Reading a Nanobody Interface Through Side-Chain Swaps

Our target is a ubiquitin-like domain-containing protein from Glomeraceae, possibly just one domain of it: MSSGADNDNIILHCLIVPCGELHSLLRDQVVQVVTVGRSQAVSVLEATIQSRLGAPFNNIRLKIRQVYPREAPMQPQDLISIFFNEEPRADYFHVVAQPLLGSE

The starting binder is a 119-residue nanobody: QVQLVESGGGLVQAGGSLRLSCAASGSISNIVYMGWYRQAPGKQRELVATIFIFGFTNYADSVKGRFTISRDNAKNTVYLQMNSLKPEDTAVYYCRHVIPSPTKLASYWGQGTQVTVSS

A model of the two together, with the target as the first chain:
Amino acid sequence: MSSGADNDNIILHCLIVPCGELHSLLRDQVVQVVTVGRSQAVSVLEATIQSRLGAPFNNIRLKIRQVYPREAPMQPQDLISIFFNEEPRADYFHVVAQPLLGSE
Amino acid sequence: QVQLVESGGGLVQAGGSLRLSCAASGSISNIVYMGWYRQAPGKQRELVATIFIFGFTNYADSVKGRFTISRDNAKNTVYLQMNSLKPEDTAVYYCRHVIPSPTKLASYWGQGTQVTVSS
């Protein structure tokens, strides 16, 4: 599991939308501050968020969108570096994640 | 379809205040975030402020401390209180509602309201 990308880690402030299968998230679970490697795919960010939320939310697929410094959909196969080529400012929320299914 | 209508723009002297409103027609559920954007002549449209679920916010550096975004969910309305206005705040201001969906991103924009700040 180890990679040579450990020293390109960045911290992302994520907002998790409590809707659909995530409707029961508590207010203090909605903000997730995670560390990911810039060389990693968005699917790794998804998995990291799922792991932080834990059971019963850890299998819920997430649609992730960048909201700072730019706005863009983040596809699972995309490298994180496409959206964040350096550590973004800590006083902003950087991405929003919502359940992939059950959004209306 | 959702229509967004901005109001509250106008001409104001530097140091003054304006309050922008953006009312949505129709029923909107599962709104993830709303925001205000602005575009000055010859410039790209830029984010001014975003309001997320539970009232979390992002502000552009140029407006932080001077502008406040807020929402009234009962009226499907988002507001931008603009204090201590500067000539560089002159722009057309657009509101935006973002409704994520599994198949495509649904983003609705208003037609814009002009804000002009004279020195």
């Amino acid at each position: 599991m180890s990679s040579g990308a450990d020293n390109d880690n960045i911290i992302l402030h994520c907002l998790i939308v409590p809707c659909g299968e995530l409707h029961s998230l508590l207010r203090d679970q909605v903000v997730q501050v995670v560390t990911v490697g810039r060389s990693q795919a968005v699917s790794v960010l998804e998995a990291t968020i799922q792991s932080r939320l834990g059971a019963p939310f850890n299998n819920i697929r997430l649609k992730i969108r960048q909201v700072y410094p730019r706005e863009a959909p983040m596809q699972p196969q995309d490298l994180i570096s496409i959206f964040f080529n350096e550590e973004p400012r800590a006083d902003y929320f950087h991405v929003v994640a919502q359940p992939l299914l059950g959004s209306e | 379809q959702v229509q967004l209508v901005e109001s509250g723009g106008g001409l104001v002297q530097a140091g003054g205040s304006l309050r922008l409103s953006c009312a949505a027609s129709g029923s909107i559920s599962n709104i993830v975030y709303m925001g205000w954007y602005r575009q000055a002549p010859g410039k790209q449209r830029e984010l001014v402020a975003t309001i997320f679920i539970f009232g979390f916010t992002n502000y552009a550096d140029s407006v932080k401390g001077r502008f406040t975004i807020s929402r009234d969910n009962a009226k499907n309305t988002v507001y931008l209180q603009m204090n201590s206005l500067k000539p560089e705040d002159t722009a057309v201001y657009y509101c935006r509602h973002v409704i994520p969906s599994p198949t495509k991103l649904a983003s609705y924009w208003g037609q814009g309201t002009q804000v002009t700040v004279s020195s």

Numbering runs sequentially along each chain and follows no antibody scheme. Nothing here is measured: the structures and the effects on binding are a prediction model's plausible guesses.

The binder's CDR2 lays Phe52, Ile53, Phe54 and Phe56 on a largely hydrophobic target surface that includes Leu15, Pro18, Val30 and Phe93. Its Tyr33, Tyr37 and Arg96 face the target's charged Arg65 and Glu71, while framework Asp61 and Lys64 form salt bridges with target Arg89 and Asp91. Each mutant is built on the best design so far, the incumbent, and compared with it.

We begin with F52H and P102H. Binder Phe52 packs against target Leu15, Val67 and Val96, while Pro102 grazes target Lys63 and Ser103. Once these swaps are made, the predicted interaction is badly undermined. No reliable pose emerges, perhaps because histidine is too polar for the hydrophobic pocket around position 52.

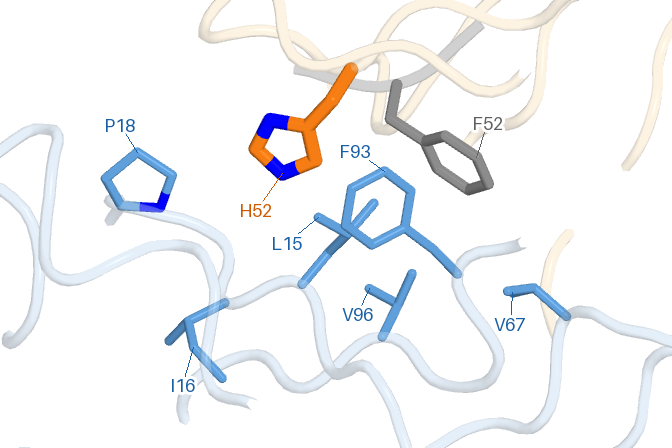
F52H near target Leu15, Val67 and Val96, with the old side chain gray, the new one orange and target residues blue. Each close-up shows one of several predicted models, with close polar atoms joined by dashes; the text goes by what most predictions agree on, which may be fewer bonds.

Next come I53W and F54Q. Both original residues rest on target Pro18, and Phe54 also covers target Arg27 and Val30. The modelled interaction suffers greatly, and the binder cannot be placed with confidence. Tryptophan may crowd the site, or glutamine may cover it poorly.

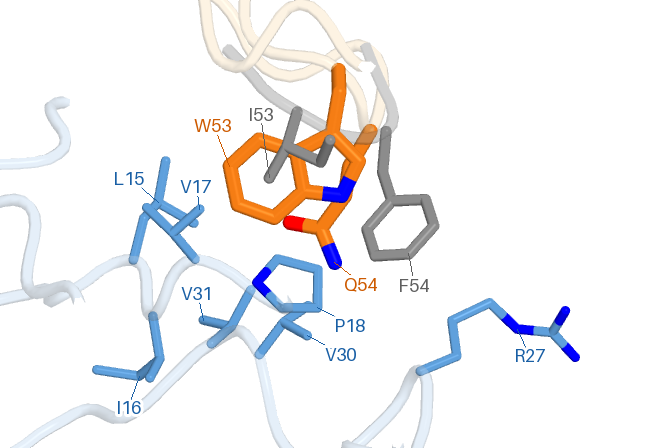
I53W and F54Q near target Pro18, Arg27 and Val30.

S101A, P102D and A106P all alter CDR3, where Ser101 and Pro102 brush target Lys63 and Ala106 makes no lasting contact. These swaps are predicted to make the binder superior to the incumbent, and all are carried forward. Asp102 packs on target Leu101, and Pro106 grazes target Arg65. Binder Tyr33 loses its hydrogen bond to Arg65 but gains packing on target Glu71 and Val96, while Phe52 reaches target Phe93. Moving the proline may reshape the loop favorably, though no single swap can take credit.

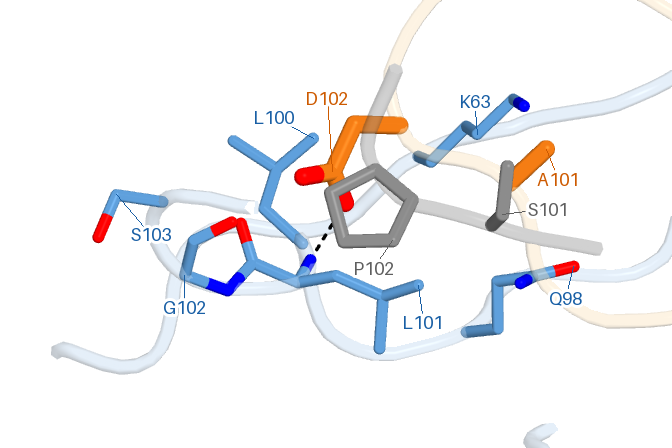
P102D and S101A near target Lys63, Gln98 and Leu101.

Consider F52L, D102S and L105I. Phe52 fills its pocket, Asp102 meets target Leu101, and Leu105 lies on target Arg65 and Pro73. With these swaps, the computed interaction is severely weakened, leaving no dependable pose. Leucine is hydrophobic, but may not fill the space as a flat ring does.

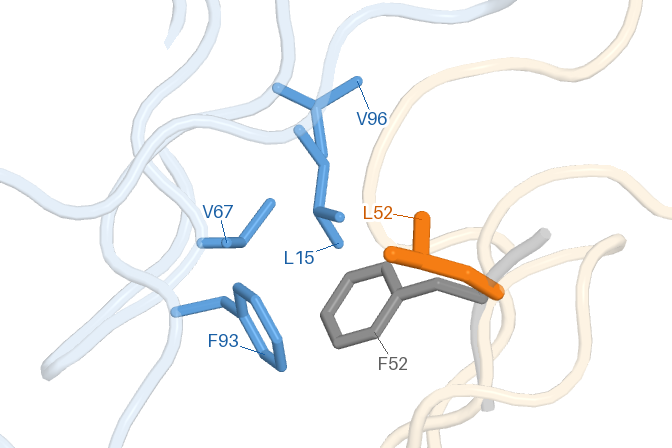
F52L overlaid on the earlier pose, near target Leu15, Val67, Phe93 and Val96.

In I53L with P106E, the outgoing isoleucine touches target Val17, Pro18 and Val30, and the proline skims target Arg65. The predicted interaction suffers heavily. Leu53 no longer reaches Val30, Glu106 finds no steady partner, and binder Asp61 loses a backbone hydrogen bond with target Tyr92. Altered branching or a looser CDR3 could be responsible.

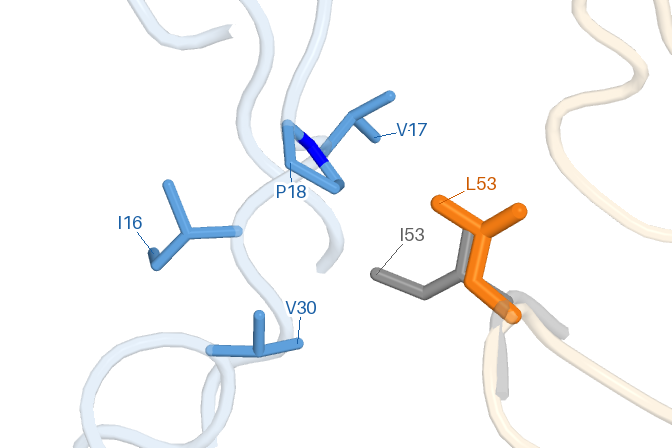
I53L near target Val17, Pro18 and Val30.

Now take Y33H, R96E and D102Y. Tyr33 hydrogen-bonds to target Glu71, binder Arg96 forms a salt bridge with it while lying near target Arg65, and Asp102 touches target Leu101. This binder is expected to be far inferior to the incumbent, and its placement is uncertain. Reversing the charge at 96 might relieve repulsion from Arg65, but would put one acid beside another.

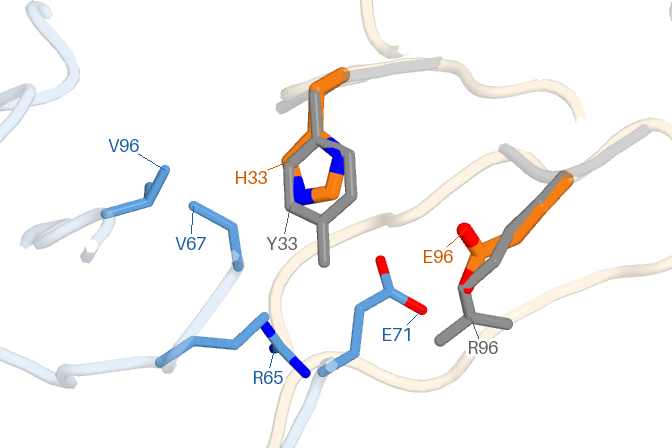
Y33H and R96E overlaid on the earlier pose, near target Arg65 and Glu71.

N58E, K104E and P106V follow. Asn58 packs on target Tyr92 and Phe93 and hydrogen-bonds to the latter's backbone; Lys104 has no steady contact, and Pro106 grazes target Arg65. Once they are made, the modelled interaction is sharply undermined. The pose shifts, and Glu58 keeps the hydrogen bond but loses the Phe93 packing. Binder Tyr33 also loses much of its packing, which slight new contacts from Glu104 apparently cannot offset.

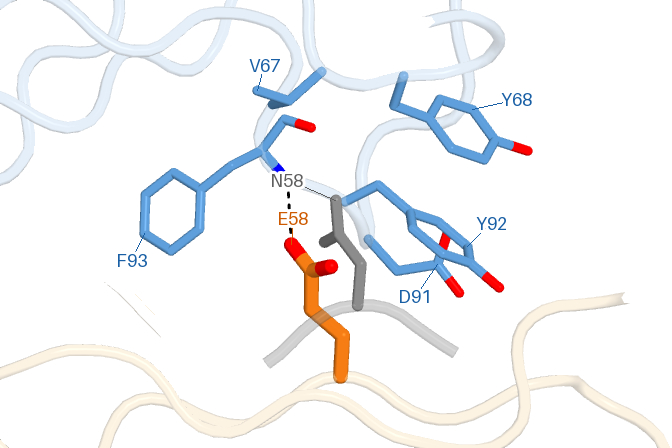
N58E near target Tyr92 and Phe93.

The next mutant carries V32F, A101R and D102P. Val32 lightly touches target Val17, Val96 and Gln98, Ala101 brushes target Lys63, and Asp102 meets target Leu101. The computed interaction suffers badly, with no trustworthy pose. Arginine near Lys63 may be repelled, or the larger side chains may not fit.

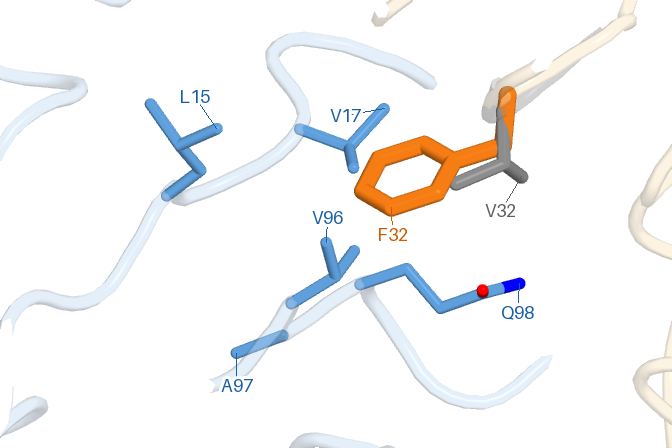
V32F overlaid on the earlier pose, near target Val17, Val96 and Gln98.

A101R returns with N58D, replacing the alanine near target Lys63 and the amide bonded to the backbone of target Phe93. The pair is predicted to leave the binder far inferior to the incumbent. No pose is convincing. Aspartate matches asparagine's size but lacks its hydrogen-bond donor, although Arg101 is equally suspect.

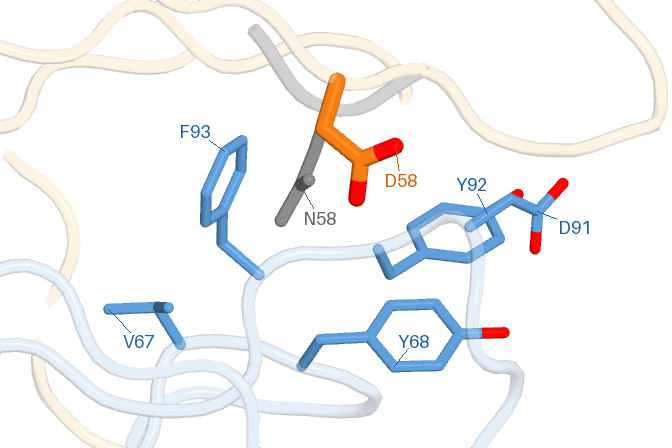
N58D overlaid on the earlier pose, near target Tyr92 and Phe93.

I99T and S107D change CDR3 residues with no steady target contact. Once they are made, the predicted interaction is strengthened, and this mutant becomes the incumbent. Neither new residue makes lasting contact either, but binder Val32 now packs on target Val96 and binder Val98 on target Arg65, while Arg96 loses its packing on target Glu71. The effect is presumably indirect, through the loop's shape.

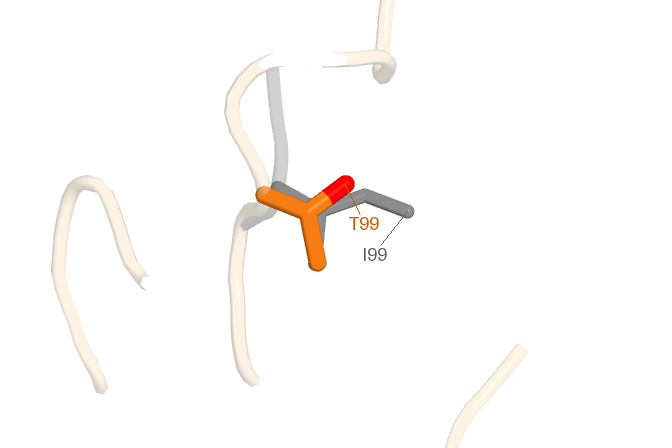
I99T, with no target residue close enough to draw.

Turn to Y33K and T57N. Tyr33 lies across target Arg65, Val67 and Glu71, and Thr57 just reaches target Phe93. The modelled interaction suffers severely, and the binder finds no clear placement. Lysine could pair with Glu71, but it lacks the ring and brings positive charge toward Arg65.

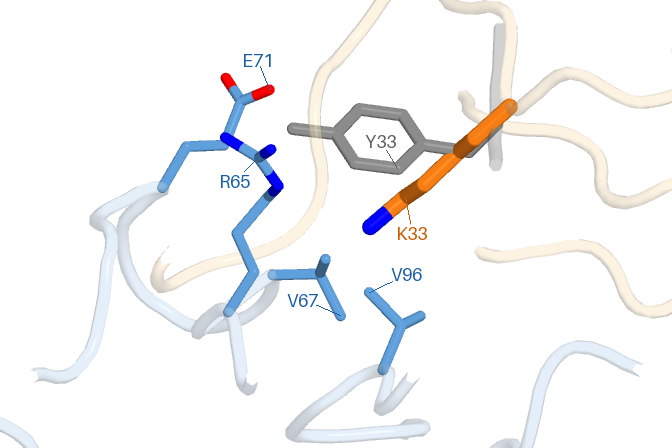
Y33K overlaid on the earlier pose, near target Arg65, Val67 and Glu71.

F56Y comes with T103K and K104R. Phe56 nestles against target Leu15, Val31 and Phe93, while Thr103 and Lys104 skim target Arg65. These swaps are expected to make the binder much poorer than the incumbent. The pose moves, Tyr56 lands on target Val17 and Cys19, and neither new basic residue holds a contact. The original hydrophobic site may have no room for a hydroxyl.

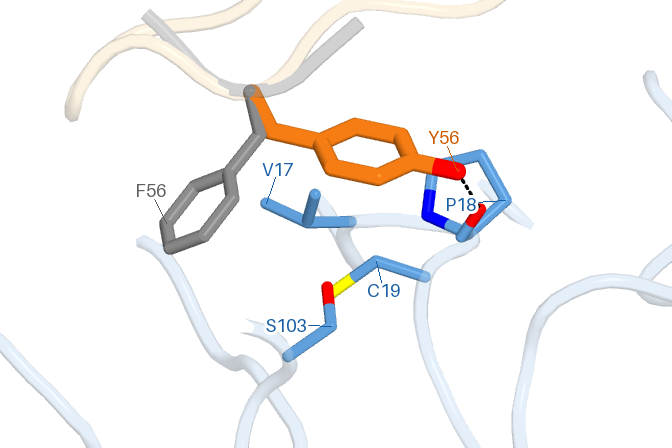
F56Y near target Val17 and Cys19, with the old binder overlaid on the new pose.

Next are V32F, Y33F and Y59R. Val32 packs on target Val96, Tyr33 hydrogen-bonds to target Glu71, and the backbone of Tyr59 bonds to target Tyr92. With these in place, the computed interaction is greatly weakened. Phe32 meets target Val17 and Gln98 instead, and Arg59 keeps the backbone bond. Phe33 still packs but cannot bond to Glu71, and binder Pro100 and Asp102 lose backbone hydrogen bonds with target Lys63 and Arg65. The hydroxyl may help hold this region together.

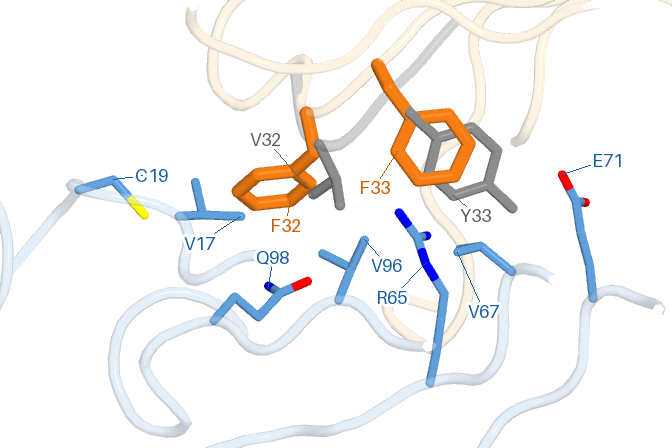
Y33F and V32F near target Val17, Arg65, Glu71 and Gln98.

F52R and I53L replace the ring among target Leu15, Val67, Phe93 and Val96 and its neighbor on target Pro18 and Val30. The predicted interaction suffers heavily, without a credible pose. Burying a charge among hydrophobic side chains is a likely cost.

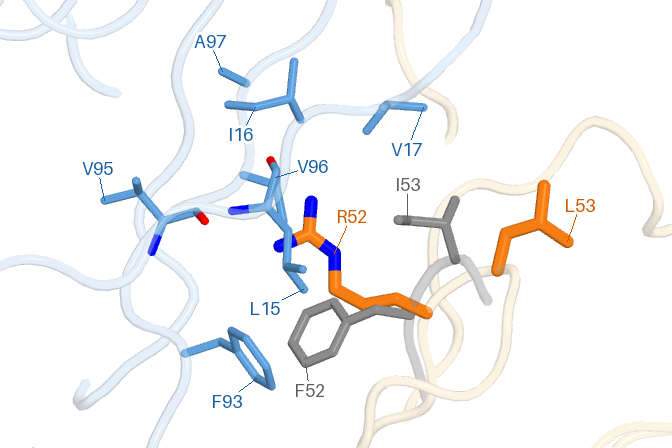
F52R and I53L overlaid on the earlier pose, near target Leu15, Phe93 and Val96.

In F54R with V98I, the outgoing phenylalanine covers target Pro18, Arg27 and Val30, and the valine rests on target Arg65. This binder is modelled as far inferior to the incumbent, with its position unresolved. Arg54 would trade aromatic packing for possible repulsion from Arg27.

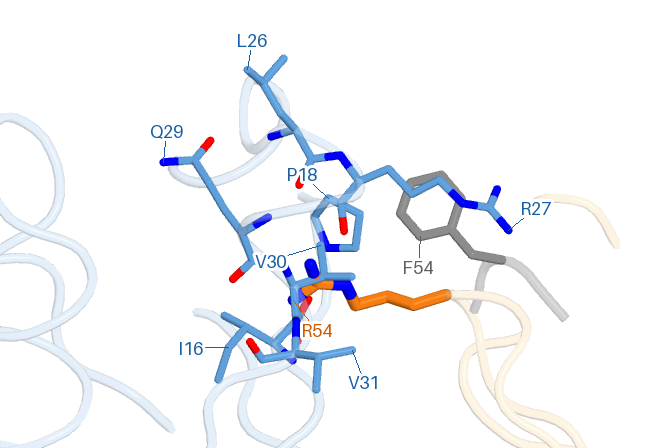
F54R overlaid on the earlier pose, near target Pro18, Arg27 and Val30.

Y33F and F52M change the tyrosine bonded to target Glu71 and the ring beside target Leu15 and Val96. Once both are made, the predicted interaction is deeply undermined, and no firm pose remains. Both swaps are conservative, suggesting that the hydroxyl, the rigid ring or both matter.

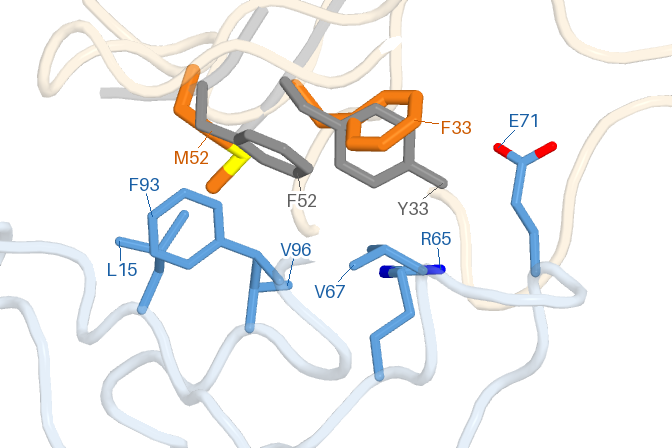
F52M and Y33F overlaid on the earlier pose, near target Leu15, Glu71 and Val96.

Consider N58H and T103R. Asn58 sits against target Tyr92 and Phe93, and Thr103 grazes target Arg65 and Pro73. The computed interaction suffers greatly, and the pose is uncertain. Histidine may fit less well than the small amide, or Arg103 may be repelled by Arg65.

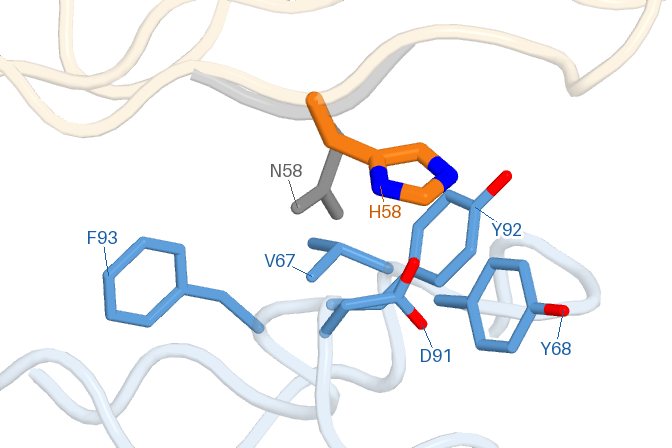
N58H overlaid on the earlier pose, near target Tyr92 and Phe93.

Y33S and Y59R replace the ring on target Arg65, Val67 and Glu71 and the residue whose backbone bonds to target Tyr92. They are predicted to make the binder far inferior to the incumbent. Arg59 keeps its bond, but Ser33 holds no contact and seems too short. Binder Pro100 and Asp102 again lose backbone bonds with target Lys63 and Arg65; since both mutants showing this contain Y59R, position 33 cannot be singled out.

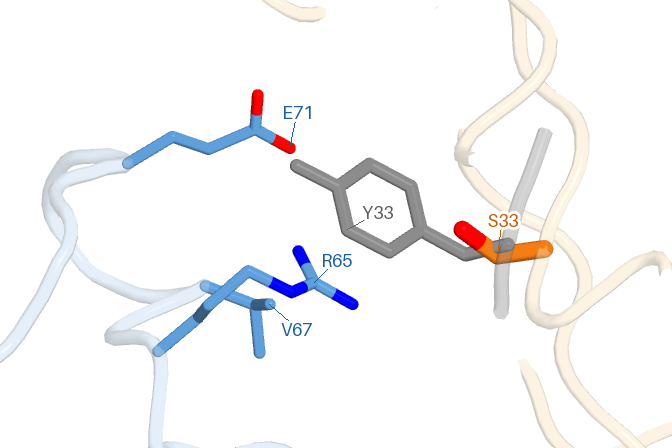
Y33S near target Arg65, Val67 and Glu71.

Now take N30Y and D102G. Asn30 has no steady contact, whereas the backbone of Asp102 hydrogen-bonds to target Lys63 and Arg65. With these swaps, the modelled interaction is severely undermined, and no reliable pose appears. Glycine could make the same bonds, but its flexibility may loosen the loop.

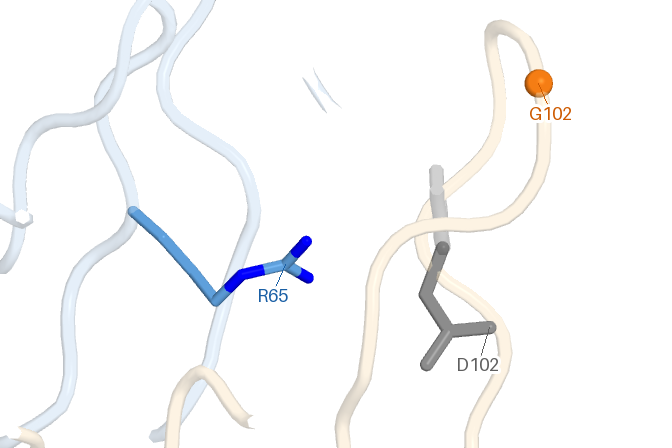
D102G overlaid on the earlier pose, near target Arg65.

The best design overall carries I99T, S101A, P102D, A106P and S107D, all in CDR3. It has a confidently modelled interface and is predicted to bind far better than the start: QVQLVESGGGLVQAGGSLRLSCAASGSISNIVYMGWYRQAPGKQRELVATIFIFGFTNYADSVKGRFTISRDNAKNTVYLQMNSLKPEDTAVYYCRHVTPADTKLPDYWGQGTQVTVSS

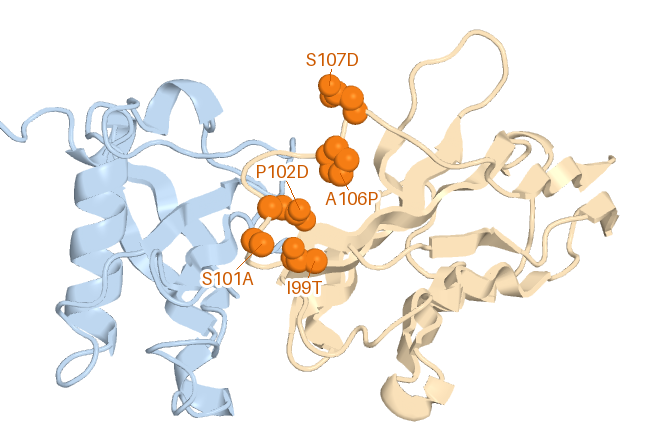
The final complex, with the target pale blue, the binder pale orange and changed side chains as orange spheres.

What does this target want? Because swaps always come in groups, each preference is an inference. The predictions favor phenylalanines at binder positions 52, 54 and 56, with isoleucine at 53, to cover the hydrophobic surface. They favor tyrosine at 33, supplying both a ring and a hydrogen bond to target Glu71, a small amide at 58 against target Phe93, and compact valines at 32 and 98. Binder Tyr37, Asp61 and Lys64 make polar contacts that no mutant tests.

The predicted gains come from CDR3, whose backbone at Pro100 and Asp102 ends up hydrogen-bonded to the target around Lys63 and Arg65. The predictions argue against adding positive charge near those residues, putting polar groups on the hydrophobic patch, or assuming that a similar side chain can stand in for a well-fitted one.